How does a protein grip a surface where greasy side chains lie among charged ones? This site on a DUF4325 domain-containing protein from Pseudomonadota mixes leucine, methionine and aromatic rings with lysines and carboxylates, so a binder must cover the nonpolar patches without stranding a charge. The binder is a nanobody, numbered sequentially along its chain. All structures and binding changes here are computed from predicted interfaces, and none is measured.

Target: MSDVFLAKEFSRHPAGRYKKDGPYSGELFREKYLIPAVDHREAIVVHLDGARGYGSSFLEEAFGGLVRMYSKETVEKFILLDSRDDNLLQRIKSYMQNAKGSDTSPKTRWFGV

Starting nanobody: QVQLVETGGGLVQTGGSLRLSCKASGRTYLILTMGWFRQAPGKERDFVAKISWLLDTTTYADSVKGRFTISRDNASNMVYLLMNNLKPEDTAVYYCAAEVLVRSSGRVLLTTDYWGQGTQVTVSS

Each variant makes two changes to the template, the best nanobody so far, and is compared with it.

Assume L55H and D56Q are introduced. Is binding predicted to drop? Yes, it is. In the template's CDR2, Leu55 rests against target Lys72, Glu76, Lys93 and Met96, while Asp56 forms a salt bridge with Lys93. The variant has no reliable pose, but a more polar ring and a neutral amide plausibly weaken both interactions.

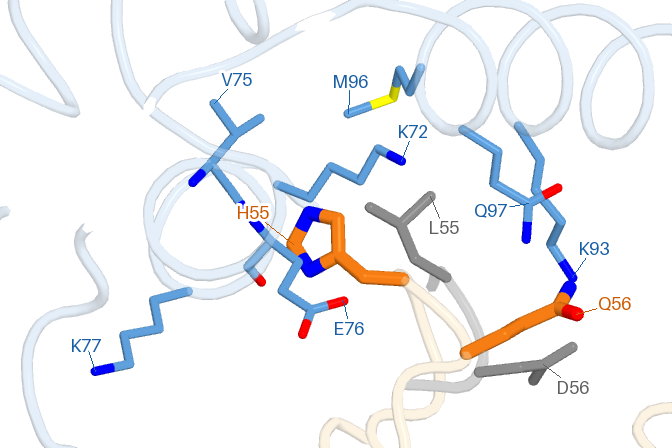
L55H and D56Q overlaid on the template's pose near target Lys72, Glu76, Lys93 and Met96, with old side chains gray, new ones orange and target residues blue. Dashes in these pictures mark polar contacts in a single prediction; the discussion ignores those that don't recur across predictions.

Does the T33L, L55E variant hold the target more tightly? Seemingly not; its predicted grip loosens. Thr33 in CDR1 has no steady contact to lose, whereas Glu55 would bring a negative charge to a nonpolar contact beside target Glu76. That may be the trouble, though the variant cannot be placed with confidence.

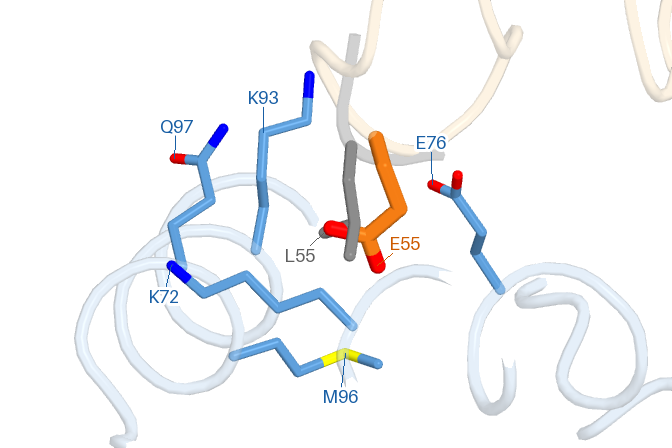
L55E overlaid on the template's pose near target Lys72, Glu76 and Met96.

Do T57Y and R103Y sacrifice binding strength? Yes, in the prediction. Thr57 hydrogen-bonds to target Glu76, and Arg103 in CDR3 pairs with target Asp3. Tyrosine matches neither the short reach of one nor the charge of the other, and no dependable pose emerges.

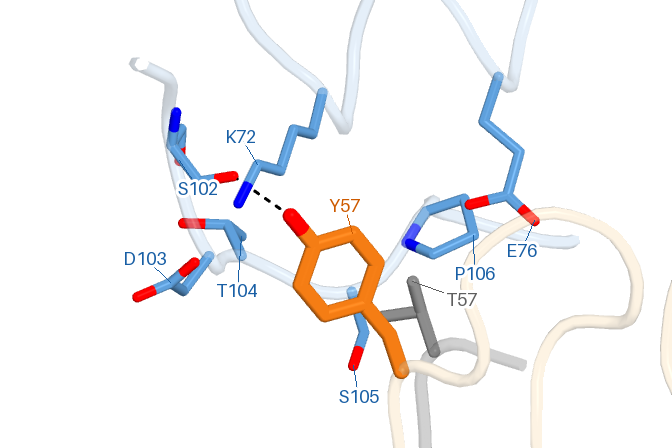
T57Y with target Lys72, Glu76 and Asp103.

Up, down or flat: where do L30R and R107K send predicted binding? Down. Leu30 lies against target Leu80, and Arg107 bridges target Asp3 and Glu9. Lysine keeps the charge but offers fewer hydrogen bonds, while Arg30 puts a charge at a greasy contact. With the pose uncertain, either could be responsible.

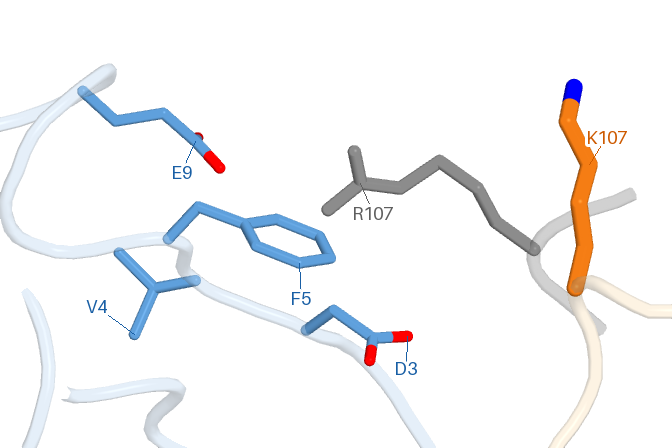
R107K with target Asp3, Phe5 and Glu9.

Suppose L55N and R107N go in. Is binding expected to fall? Yes, and again the pose is unresolved. Short, neutral asparagines would probably reproduce neither the packing of Leu55 on target Met96 nor the salt bridges of Arg107. The starting sequence remains the template.

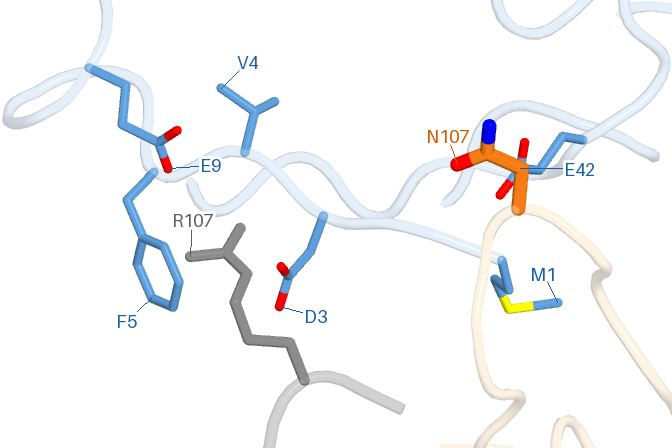
R107N overlaid on the template's pose near target Asp3 and Glu9.

Does the T33A, M34V variant hold on more tightly? Seemingly yes, and by a large predicted margin. Neither CDR1 position touches the target steadily, before or after, yet the pose shifts. Leu30 and Ser104 now reach target Met1, and Leu101 meets target Leu80, while Arg103 loses its bridge to target Asp3. The smaller side chains may let the loops settle differently, though the contacts do not establish a cause. This variant becomes the template.

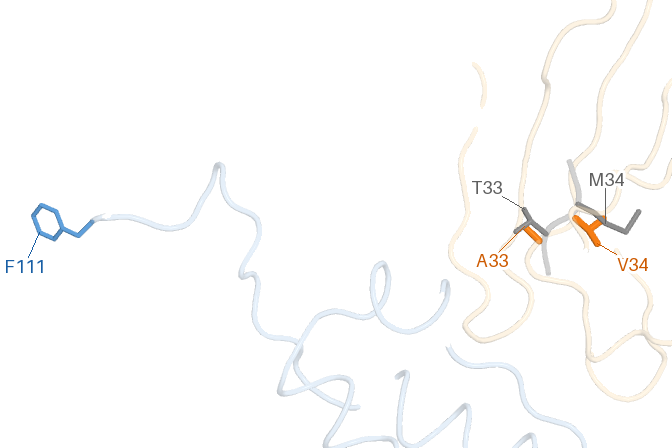
T33A and M34V with target Phe111.

Do T57K and R107N cost binding strength? No, predicted strength is about preserved. Lys57 trades threonine's hydrogen bond to target Glu76 for a salt bridge with target Asp103. Arg107 only grazes target His40 and Arg41 in this template, so it presumably has little to lose, and Asn107 settles against Arg41. The template stays.

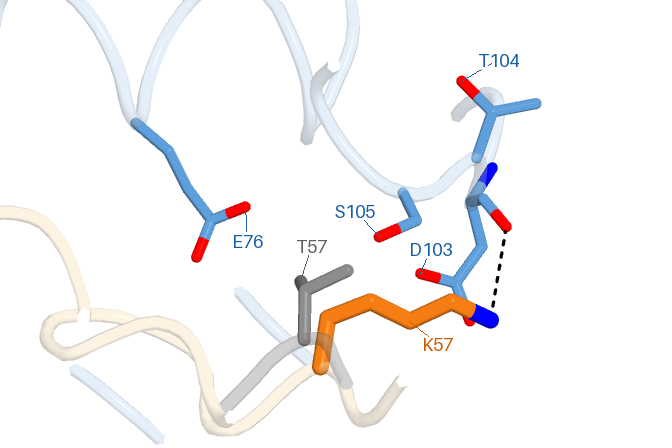
T57K with target Glu76, Asp103 and Ser105.

Which way do Y29K and L109V move predicted binding? Down, steeply. Tyr29 in CDR1 covers target Val45 and Asp82; lysine forms a salt bridge with Asp82 but leaves Val45. In CDR3, the shorter Val109 loses leucine's contact with target Phe78. The new charge pair apparently cannot repay the lost packing.

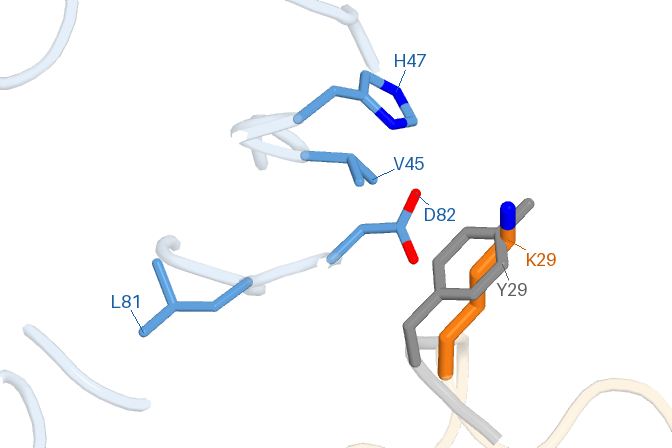
Y29K with target Val45, His47 and Asp82.

Assume D56K and T57A are made. Is binding predicted to drop? Yes, sharply. Lys56 would put a positive charge where aspartate pairs with target Lys93, and alanine has no hydroxyl to offer target Glu76. Repulsion and a missing hydrogen bond are likely reasons, although there is no trustworthy pose to check.

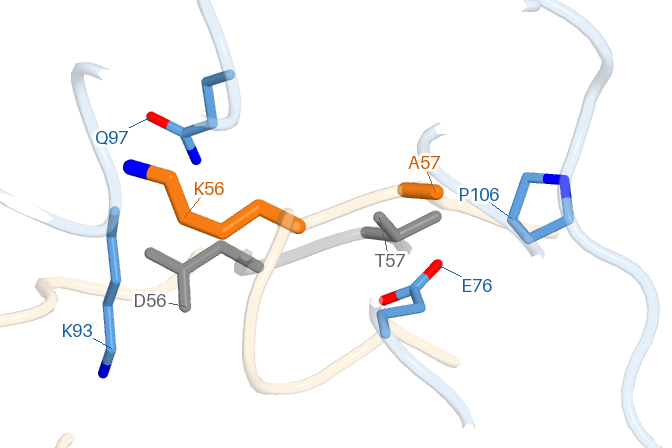
D56K and T57A with target Glu76 and Lys93.

Does the G106E, D113Y variant grip more firmly? Seemingly yes, its predicted hold improves. Gly106 only brushes target Glu42, Asp113 has no steady contact, and neither replacement in CDR3 makes one. Elsewhere, Arg103 regains target Asp3 and meets Met1, while Ser104 leaves target Ala43. The effect looks indirect, perhaps through loop shape. Both changes enter the template.

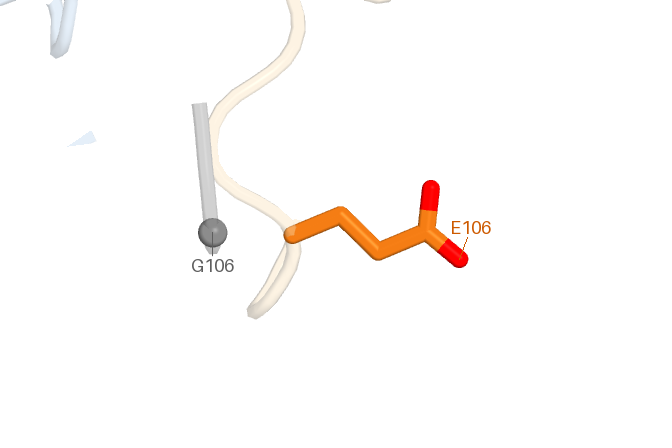
G106E, with the old binder overlaid on the new pose and no target residue near enough to draw.

Do L55F and L109A give up binding strength? Yes, modelled strength falls. Phe55 keeps leucine's partners and adds packing on target Gln97, but Ala109 loses target Phe78. The pose shifts, parting Leu54 from target Leu81 and Thr57 from target Glu76. The larger ring may displace CDR2, or the lost CDR3 contact may matter more.

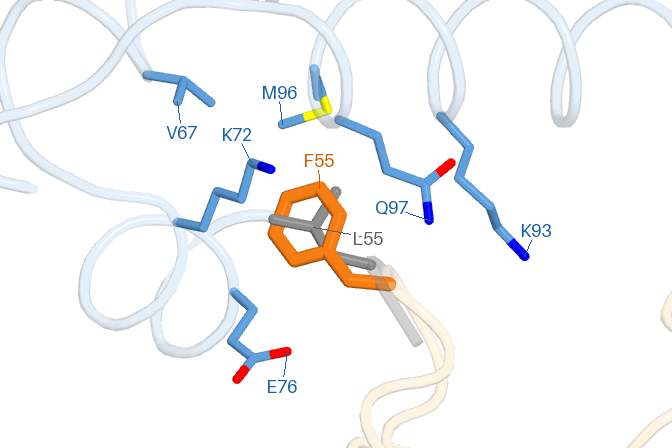
L55F with target Lys72, Glu76, Met96 and Gln97.

Up, down or flat: what is predicted for L32K and K50L? Up. Lys32 in CDR1 keeps leucine's contact with target Leu80, adds Lys77 and Trp110, and hydrogen-bonds to the backbone of target Glu76 and Lys77. Lysine seems suited here because its carbon chain can pack while its tip reaches carbonyl oxygens. At the base of CDR2, Leu50 replaces a lysine that has no steady contact and lies against target Trp110. Framework Phe37 and Phe47 also pick up target Phe111 and Val113, respectively. The pair shares the credit and joins the template.

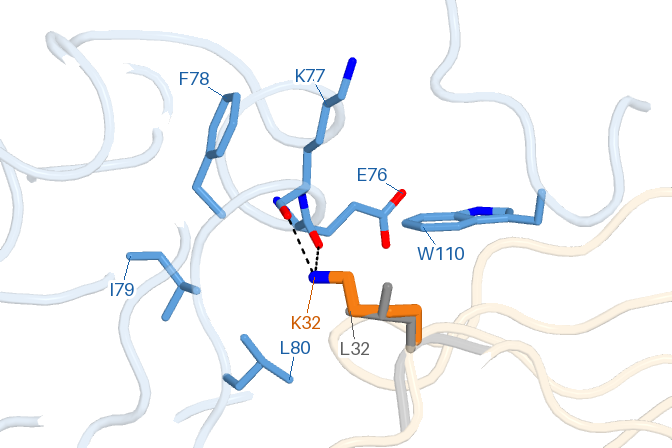
L32K with target Glu76, Lys77, Leu80 and Trp110.

Suppose S104Y and Y113V are introduced. Is binding expected to weaken? Yes. In this template, Ser104 nestles against target Met1 and Ala43 and hydrogen-bonds to their backbones, whereas Tyr104 makes no steady contact. Val113 still touches target Phe111, as Tyr113 now does. Arg107 also loses its backbone bonds to target His40 and Arg41, suggesting that the CDR3 tip comes unseated.

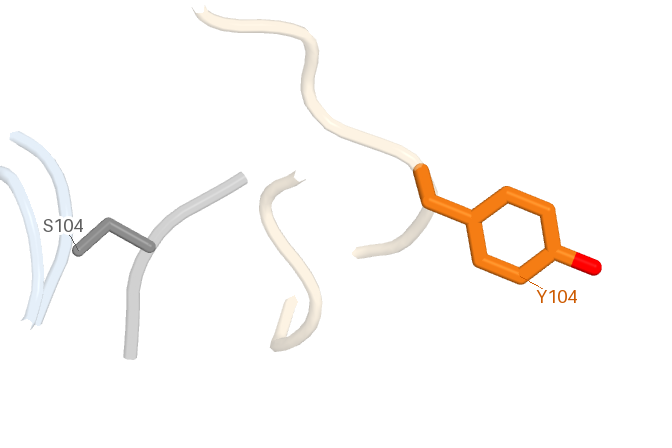
S104Y, with the old binder overlaid on the new pose and no target residue near enough to draw.

Does the Y29L, S104D variant cling more tightly? Seemingly not; its predicted grip loosens greatly. Tyr29 spans target Val45, His47 and Asp82, but leucine reaches only Asp82, so being greasy is probably not enough. Asp104 loses all of serine's contacts with target Met1 and Ala43.

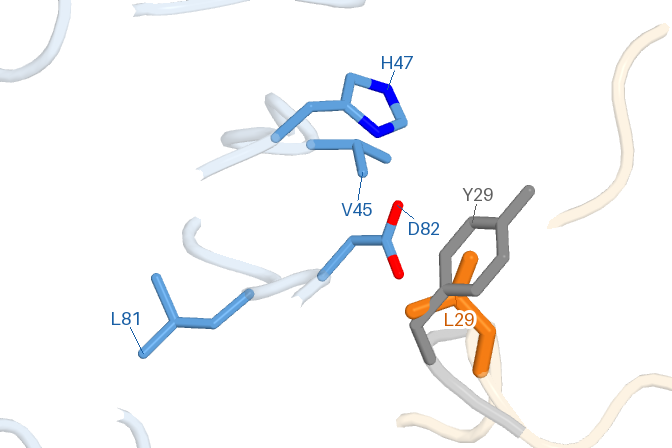
Y29L with target Val45, His47 and Asp82.

Do S52Y and Y113F sacrifice strength? Yes, a great deal, by the model's estimate. Ser52 in CDR2 hydrogen-bonds to target Glu76 and touches Trp110. Tyr52 loses both interactions and instead leans on target Glu76 and Pro106. Phe113 contacts target Trp110 in place of Phe111, and Glu99 lets go of Phe111 too. A bulky ring at 52 may crowd this corner.

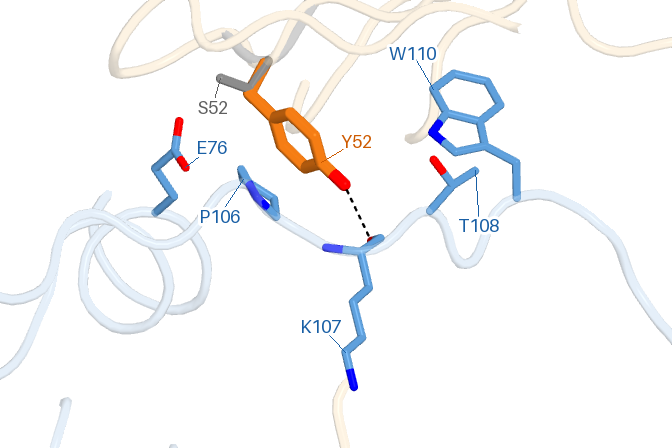
S52Y with target Glu76, Pro106 and Trp110.

How does predicted binding respond to K32W and D56Y: up, down or flat? Far down. Trp32 still touches target Lys77 and Trp110 but loses Leu80 and lysine's backbone hydrogen bonds. Tyr56 gives up the salt bridge and merely skims target Lys93. Aromatic bulk appears a poor substitute for these polar links.

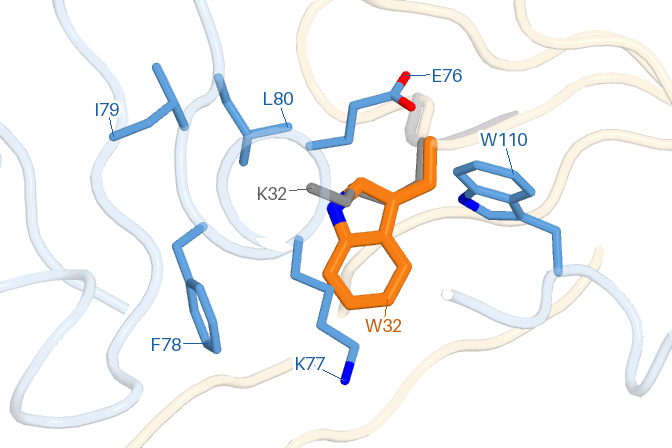
K32W with target Glu76, Lys77, Leu80 and Trp110.

Assume L55A and L109A are introduced. Is binding predicted to drop? Yes, heavily, and no credible pose remains. Methyl groups probably cannot fill the space Leu55 occupies against target Lys72, Glu76 and Met96, or reach target Phe78 as Leu109 does.

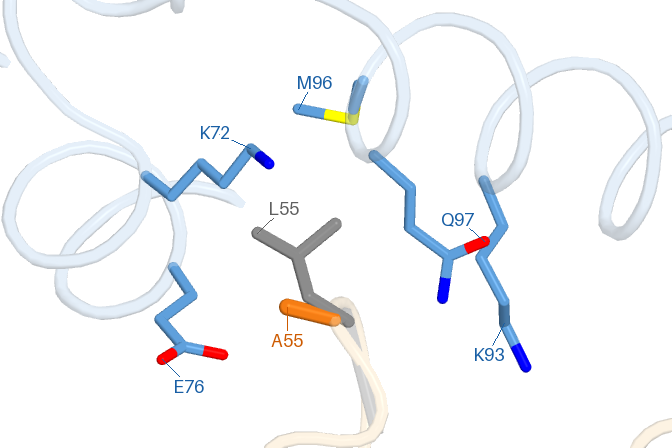
L55A overlaid on the template's pose near target Lys72, Glu76 and Met96.

Does the S52T, L101N variant hold on more tightly? Seemingly not; its predicted grip stays similar. Thr52 keeps serine's hydrogen bond to target Glu76 and its contact with Trp110. Asn101 retains target Leu80 but loses leucine's contacts with Met1 and Ala43, as does Ser104. Arg103 regains target Met1 and Asp3, which may compensate. The template stays.

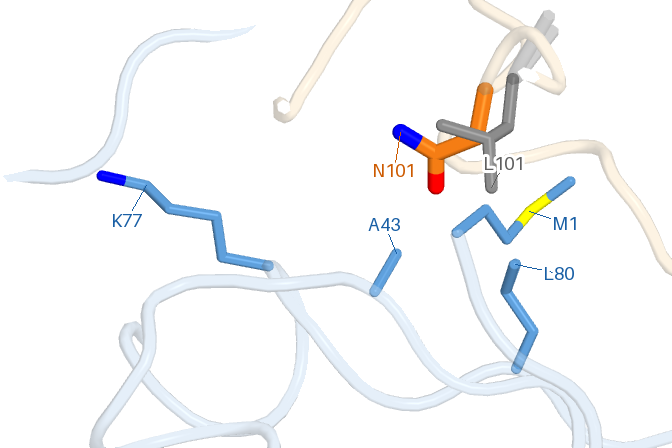
L101N with target Met1, Ala43 and Leu80.

The best design overall carries L32K, T33A, M34V, K50L, G106E and D113Y. It is predicted to bind far better than the start, with a confidently modelled interface.

Final nanobody: QVQLVETGGGLVQTGGSLRLSCKASGRTYLIKAVGWFRQAPGKERDFVALISWLLDTTTYADSVKGRFTISRDNASNMVYLLMNNLKPEDTAVYYCAAEVLVRSSERVLLTTYYWGQGTQVTVSS

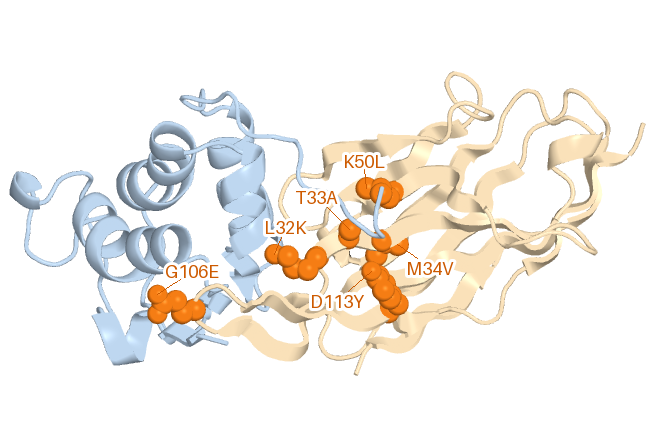
The final complex, with the target pale blue, the binder pale orange and the changed side chains as orange spheres.

What, then, does this target want? Since changes come in pairs, each position's role is an inference. In CDR2, the predictions favor leucine at 55 against target Lys72, Glu76 and Met96, with Leu54 packing alongside. They favor aspartate at 56 facing target Lys93, and a small hydroxyl side chain at 52 for target Glu76. Position 57 appears to accept threonine or lysine, each finding a carboxylate.

In CDR1, they favor tyrosine at 29 across target Val45, His47 and Asp82, lysine at 32 reaching the target backbone, and the compact Ala33 and Val34. Target Trp110 and Phe111 suit nonpolar cover from Leu50, Phe37 and Tyr113. In CDR3, leucine at 109 suits target Phe78, and serine at 104 fares better than tyrosine or aspartate, although its contacts can be lost without a net cost.

The predictions disfavor replacing Leu55, shortening Leu109, removing the negative charge at 56, and putting large rings at 32 or 52. An added salt bridge is no guarantee of a gain, especially when nonpolar packing is lost with it.